Substitutions in a nanobody against a putative glyceraldehyde-3-phosphate dehydrogenase

The target is a putative glyceraldehyde-3-phosphate dehydrogenase from Pseudomonadota, possibly a single domain of it.

Target sequence: MSKTPVIVCTAHRGVVFGDTKNPKKNPIKLKNARMCLYWPSEIGGVFGLGDVGPNADTKISATLSKIELRDVTAVFAVSSEAVKAWKKAPVQGRS

Starting nanobody, numbered sequentially along the chain: QVQLQESGGGLVQAGGSLRLSCAVSGITVSNYNMYWYRQAPGKQRELVAIILIYDTLLYADSAKGRFTISRDNTKNTVYLQMDNLKPEDTAVYYCNAKRDGRKYWGQGTQVTVSS

This is the structural model for those sequences.
């Protein structure tokens, strides 16, 4: 099974980008996961994070090699452009 | 070349049900986030329901518990089952497909709910 990039939303307002073999599974396991900690209004919420990805003003966590998310409320497909933006985003906390 | 064609609208009494269809050609519905919107006269177009690519279902508050969005990939068609209809549901209903900046709209189907 190939890995699929997704953004996972959780019941406690988690917004997590990562790779999964099973995008429809709940609980869902993600590899190389990064959490969105803050997005500016022009991003357009999680839809924009999936379509275009984070911009310079979006705050993204360090990469976590594996995470399991339990209270999944939504799973979003991520465009090729957005995947690149997520992977290159600076780590929050180095400002 | 991409076409979204809504059907299934009409006149129905309050408390009744309708099933709207959005037949799609030129794209595969399972590869797109699929939306239903509606617009009543003199009002802004508003979101009703979404089915995301990996089958998450999202509803506006006005639709929760009464409307159900679904997708039939073999017919390349999206549905909106509308139950317990109210006069305030009267509107033109539009189907919309969106992915990666690409957007496609249908022409709409009229739903009229009489009291």
């Amino acid at each position: 099974m190939s890995k699929t990039p997704v953004i996972v939303c959780t019941a406690h307002r988690g917004v997590v980008f990562g790779d999964t073999k099973n995008p429809k599974k709940n609980p869902i396991k993600l590899k190389n996961a990064r959490m969105c900690l803050y997005w500016p209004s022009e991003i357009g919420g999680v839809f924009g994070l999936g379509d275009v990805g984070p911009n310079a003003d979006t705050k993204i966590s360090a990469t976590l090699s594996k995470i399991e998310l339990r209270d999944v409320t939504a799973v979003f497909a991520v465009s090729s452009e957005a995947v690149k933006a997520w992977k290159k985003a600076p780590v929050q906390g180095r400002s | 070349q991409v076409q979204l064609q809504e059907s299934g609208g009409g006149l129905v009494q309050a408390g009744g049900s309708l099933r709207l269809s959005c037949a799609v050609s030129g794209i595969t519905v399972s590869n797109y986030n699929m939306y239903w919107y509606r617009q009543a006269p003199g009002k802004q177009r508003e979101l009703v329901a979404i089915i995301l690519i990996y089958d998450t279902l999202l509803y506006a508050d006005s639709a929760k518990g009464r409307f159900t969005i679904s997708r039939d990939n073999t017919k390349n068609t999206v549905y909106l089952q509308m139950d317990n209809l109210k006069p305030e549901d009267t509107a033109v209903y539009y189907c919309n497909a969106k992915r990666d900046g690409r957007k496609y709209w249908g022409q709409g189907t009229q739903v009229t709910v009489s009291s």

Nothing here has been measured: the structures and binding outcomes are all computed predictions.

The first variant combines L52F and Y54F in CDR2, and the predicted consequence for complex formation is a large loss. In the starting design, L52 rests against target F47 and F76, while Y54 lies across target T4, V6, P23, V75, F76 and A77. The variant cannot be placed reliably on the target. Extra bulk at 52 or the missing hydroxyl at 54 could be responsible, and the starting sequence remains the working design.

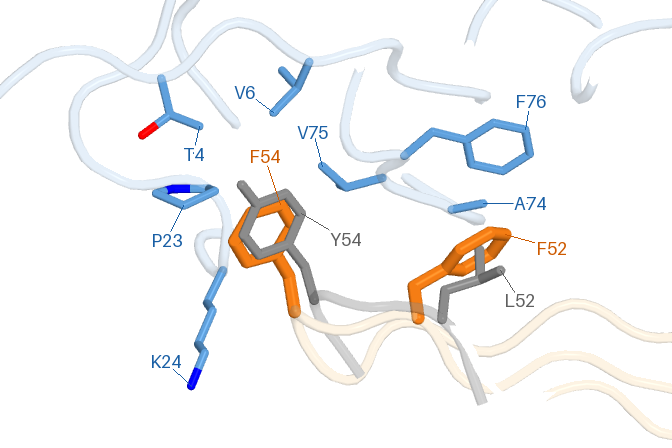
L52F and Y54F near target V6, P23 and F76, with old side chains in gray, new ones in orange and target residues in blue. The close-ups each come from a single predicted structure, whose polar contacts are dashed; the text goes by what most predictions agree on, which may be fewer bonds.

Variant Y35H with D100G is predicted to preserve affinity. In CDR1, histidine only grazes target F47, as tyrosine did. In CDR3, glycine keeps the backbone hydrogen bond to target D51 and removes a like-charge clash with it, but gives up contact with target S79. Binder Y54 also loses target F76. These effects may cancel, and neither substitution is kept.

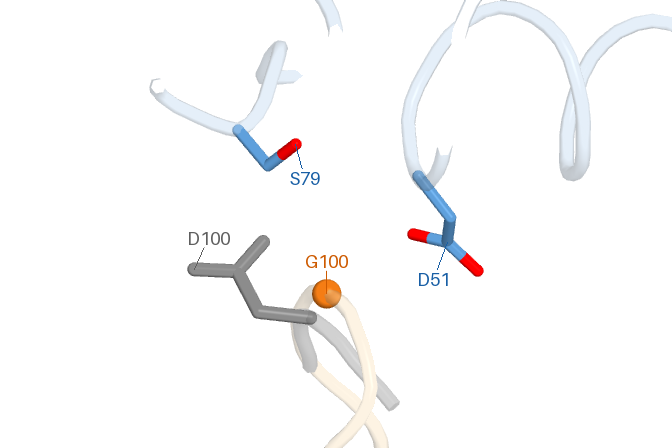
D100G beside target D51 and S79.

L52I with D55L appears strongly detrimental to modelled binding. No dependable complex emerges, but leucine cannot make the salt bridge that binder D55 forms with target K24. Isoleucine also branches closer to the backbone than leucine, which may spoil the fit against the target's phenylalanines. The working design stands.

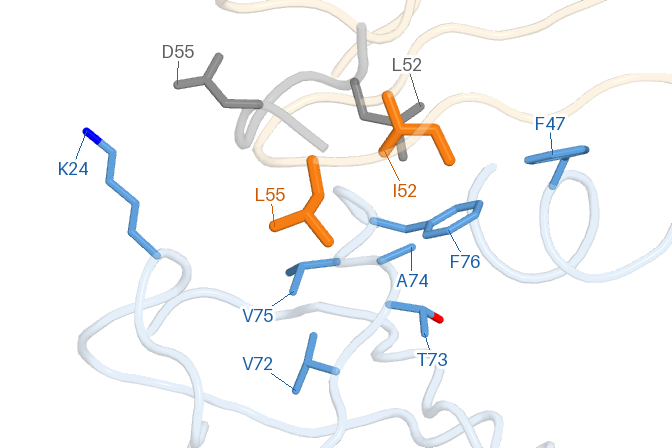
L52I and D55L with target K24, F47 and F76.

For D55Y with T56Q, the computed result is a large loss of binding. Binder T56 sits against target A74 and hydrogen bonds to the backbone of V75, on a target strand. Glutamine carries its polar group farther out, perhaps too far for that bond, and tyrosine removes the charge facing target K24. The new pose is too uncertain to check either idea, and both are dropped.

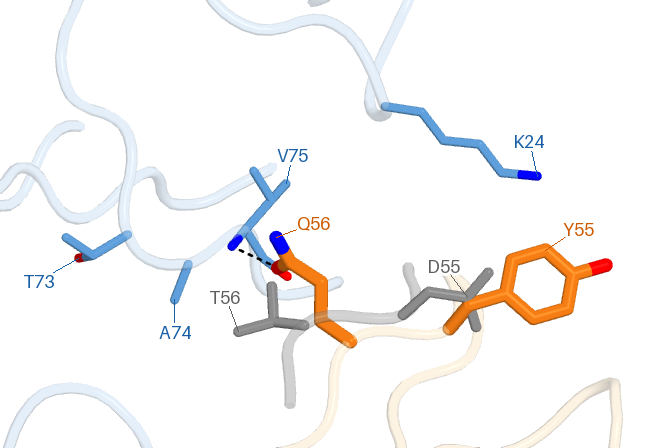
D55Y and T56Q near target K24, A74 and V75.

Variant T56S with D100R comes out as affinity-preserving in the prediction. Serine retains both the contact with target A74 and the bond to the V75 backbone, so threonine's methyl seems dispensable. Arginine stays against target S79 and exchanges the backbone bond and charge clash at target D51 for a salt bridge to target E81. That attractive pairing brings no net advantage, and the working design is unchanged.

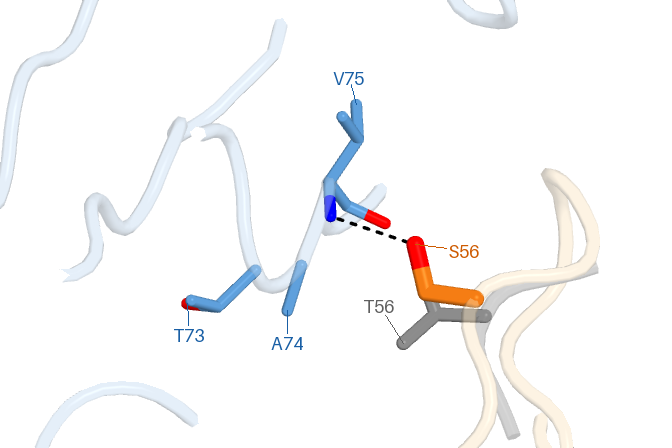
T56S alongside target T73, A74 and V75.

I53L with Y54L appears highly detrimental to predicted binding. Binder I53 leans on A77 in a target loop, next to the broad patch covered by binder Y54. Leucine at 54 offers neither a flat ring nor a hydroxyl, a plausible reason that no convincing pose is found, though the altered branching at 53 may contribute. Neither is retained.

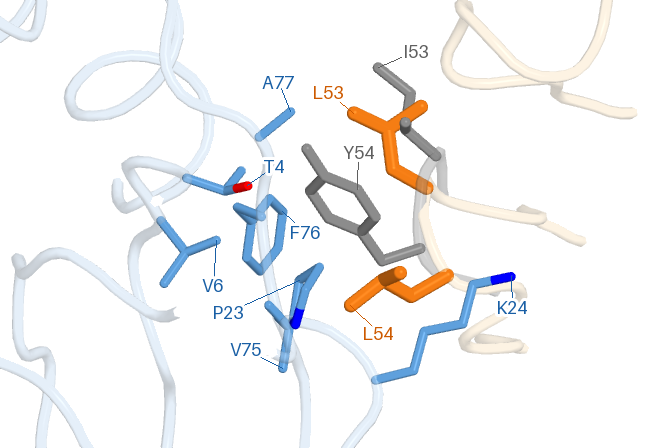
I53L and Y54L, laid onto the earlier design's pose, with target V6, P23, F76 and A77.

Pairing T56S with R99Y gives a clear predicted gain in complex formation. Serine again keeps threonine's contacts. In CDR3, R99 had no steady partner, whereas tyrosine settles against target A77, and binder Y35 now rests properly on target F47. Since T56S was earlier part of a neutral pair, the ring at 99 is the likelier source, plausibly because it suits a small nonpolar residue better than a flexible, charged chain does. This variant becomes the working design.

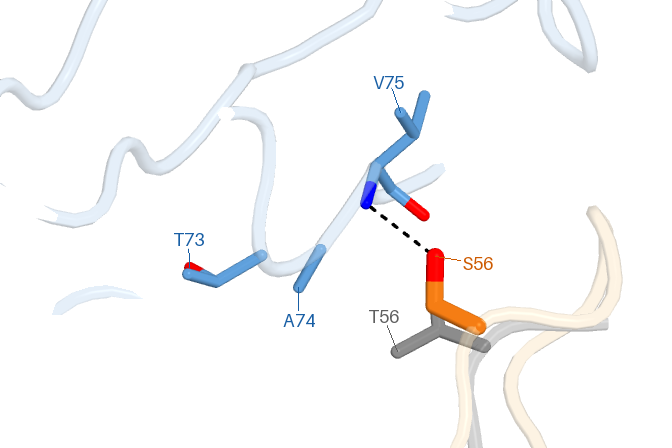
T56S next to target T73, A74 and V75.

Variant I50V with L52R is predicted to lower affinity sharply. In the working design, CDR2 residues I50 and L52 meet target F47 and F76, respectively. Valine shortens one nonpolar contact and arginine brings a charge to the other, either of which might explain the absence of a credible pose. Both are discarded.

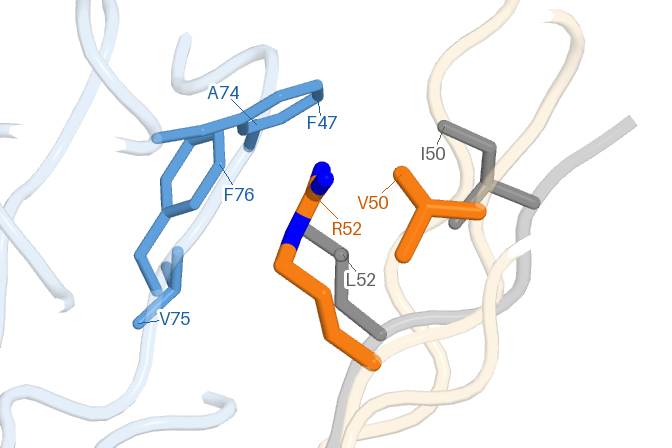
I50V and L52R facing target F47 and F76.

L52S with L58M appears very damaging to computed binding. Binder L58, in CDR2, only brushes target F47, T73, A74 and F76, so the more obvious cost is at 52, where a small polar serine would leave target F76 poorly covered. That is an inference, since the variant has no well-defined pose, and the working design stays.

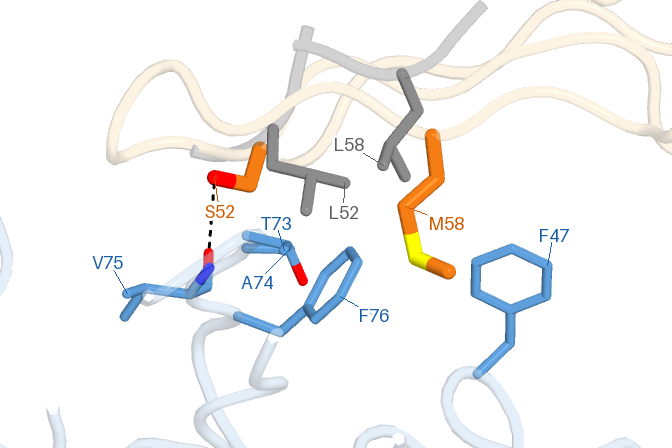
L52S and L58M with target F47, T73, A74 and F76.

With Y35E and L52I, the predicted effect on complex formation is a large loss. Glutamate puts a carboxylate where the binder's tyrosine ring met target F47, a poor match for a nonpolar surface. Isoleucine at 52 again belongs to a variant that cannot be positioned with confidence, so the blame may be shared. Neither is carried forward.

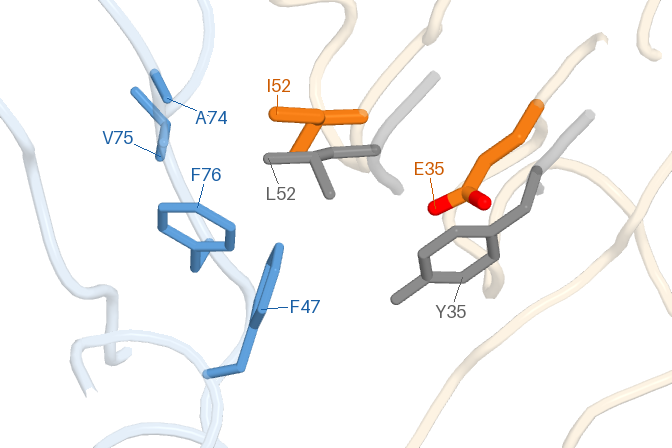
Y35E and L52I near target F47 and F76.

Variant Y54A with S56Y is predicted to be strongly affinity-lowering. Alanine removes the ring that spans target T4, V6, P23, F76 and A77, while tyrosine puts a bulky group where serine's hydroxyl approaches the target's V75 backbone. A gap beside a crowded site would account for the lack of a settled pose. The working design is kept.

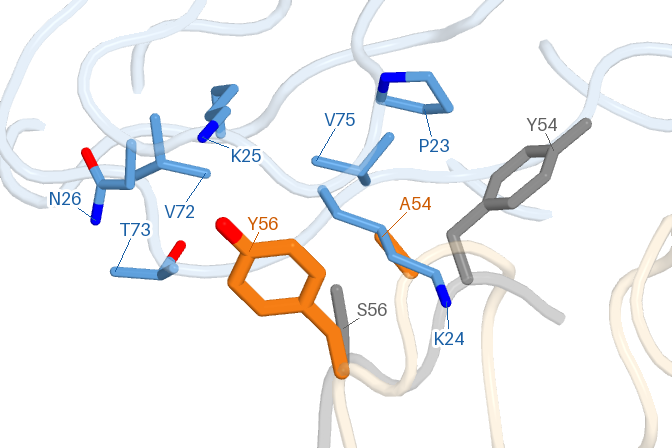
Y54A and S56Y with target P23, K24, T73 and V75.

Y99F with G101H appears highly beneficial to predicted binding. Where tyrosine reached only target A77, phenylalanine lies along A77, V78 and S79, perhaps because a ring with no hydroxyl to satisfy can sit closer to this loop. Binder G101 had only a glancing contact with target D51, whereas histidine hydrogen bonds to E81 on a target helix. Both CDR3 substitutions add interactions, so the credit cannot be divided, and both enter the working design.

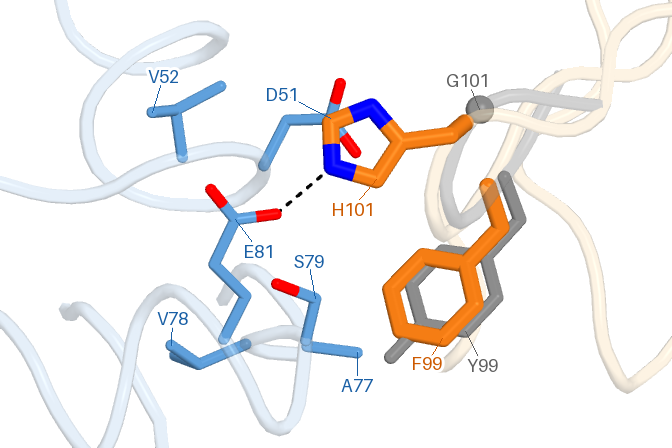
Y99F and G101H beside target D51, A77, V78, S79 and E81.

Combining I50P with D100R produces a large computed loss of binding, with no trustworthy pose. Proline removes the isoleucine that meets target F47 and probably distorts the binder's strand at the base of CDR2. Arginine at 100, by target S79, was tolerated earlier, which points toward the proline, although CDR3 has since changed around it. Neither is adopted.

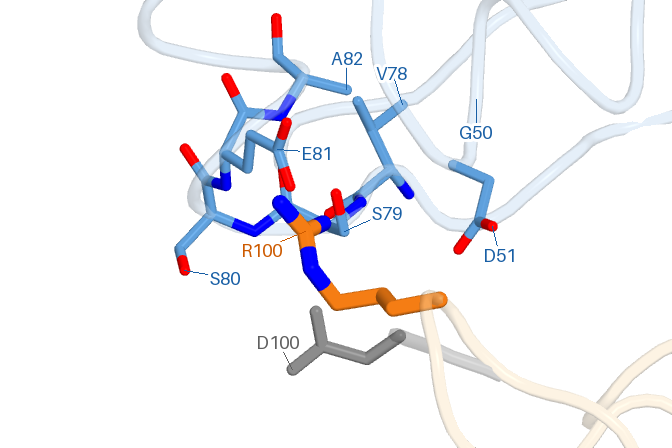
D100R, laid onto the earlier design's pose, with target D51, S79 and E81.

Variant L52M with F99Y is predicted to reduce affinity greatly. Methionine is nonpolar, but its unbranched, flexible chain may fit target F76 less well than leucine. Tyrosine restores the hydroxyl beside target A77, V78 and S79. An earlier working design had a defined pose with that tyrosine and this variant has none, which casts suspicion on methionine. The working design remains.

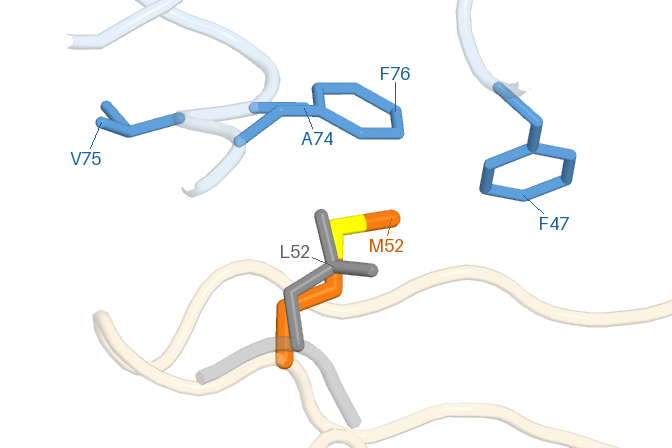
L52M near target F47, A74, V75 and F76.

I50M with D55W appears severely detrimental to modelled binding. Here the pose is interpretable: methionine still meets target F47, and tryptophan lies against target K24 in place of the salt bridge. The lost charge pair is the most evident cost, suggesting that simply touching the lysine is not enough, although methionine may also fit less well. Both are set aside.

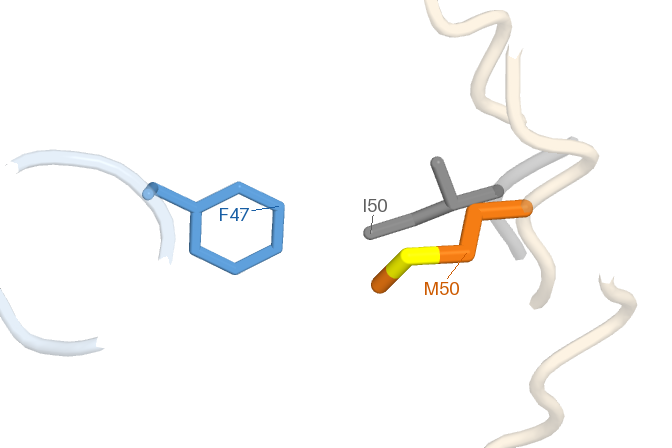
I50M beside target F47.

For L58F with F99Y, the prediction is a large loss in complex formation. Phenylalanine at 58 makes firmer contact with target A74 and F76. Tyrosine at 99 keeps target A77 and hydrogen bonds to the V78 backbone, but no longer lies against V78 and S79. Elsewhere, binder Y35 and I50 both lose target F47, and binder Y54 loses target T4. The new contacts seem to come at the price of shifting the whole interface, and the variant is not kept.

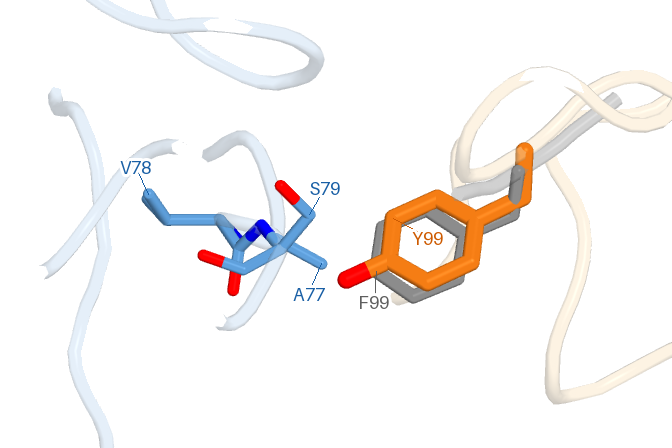
F99Y along target A77, V78 and S79.

Variant L52E with H101G comes out as strongly affinity-lowering in the prediction, and its placement is unresolved. Glutamate brings a charge against target F76, while glycine forfeits the hydrogen bond to target E81. Earlier designs had defined poses with G101, so glutamate is the likelier cause of the disruption. The working design is unchanged.

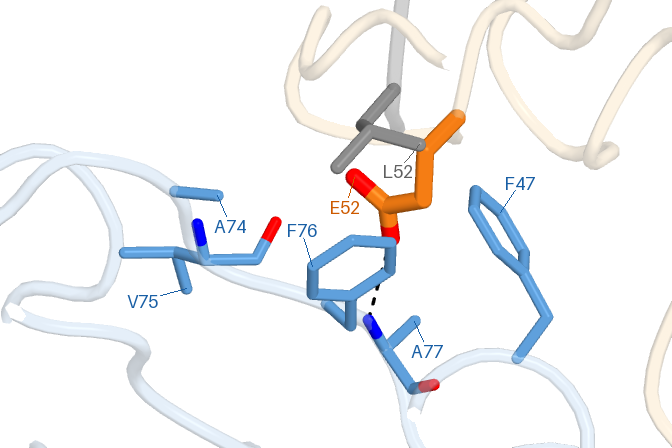
L52E with target F47, V75 and F76.

I53F with Y54F appears very unfavorable for computed binding, again without a reliable pose. A ring at 53 may be too large for the space by target A77. Binder Y54, which now also touches target K24, loses only its hydroxyl. Both variants containing Y54F fare badly, but each has a second substitution, and the contacts show no specific role for that hydroxyl. Neither substitution is kept.

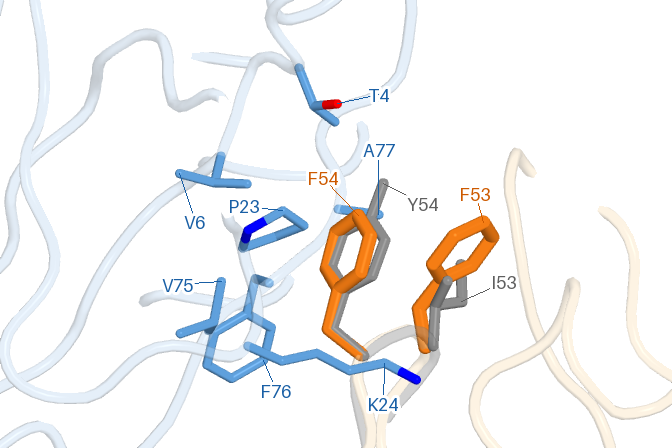
I53F and Y54F near target V6, P23, K24, F76 and A77.

The best design overall is the one reached with Y99F and G101H. It differs from the start by T56S, R99F and G101H, has a confidently modelled interface, and is predicted to bind far better.

Final sequence: QVQLQESGGGLVQAGGSLRLSCAVSGITVSNYNMYWYRQAPGKQRELVAIILIYDSLLYADSAKGRFTISRDNTKNTVYLQMDNLKPEDTAVYYCNAKFDHRKYWGQGTQVTVSS

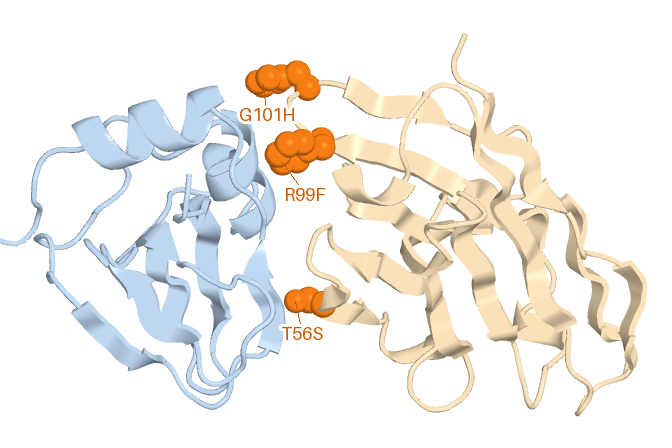
The whole final complex, with the target in pale blue, the binder in pale orange and side chains that differ from the start as orange spheres.

For this target, the predictions favor a closely fitted, largely nonpolar CDR2. Binder I50, helped by Y35 from CDR1, covers target F47; L52 meets target F76; I53 meets target A77; and Y54 spreads from target T4 and V6 to P23, K24, F76 and A77. Beside this core, they favor an acidic residue at binder 55 for target K24, and a small hydroxyl side chain, serine or threonine, at binder 56 for the target's V75 backbone.

The predicted gains come mainly with changes in CDR3: an aromatic ring at 99, preferably phenylalanine, along target A77 to S79, and a histidine at 101 that hydrogen bonds to target E81. Binder position 100 seems more permissive, at least in the starting background.

The predictions argue against putting charges opposite the target's phenylalanines, giving up the salt bridge to target K24, or adding bulk at binder 56 or 58. Every variant that alters binder 50, 52, 53, 54 or 55 is predicted to bind much less well, even when the replacement looks conservative. All those substitutions came in pairs, so the case for preserving that stretch is stronger than the case for any single residue in it.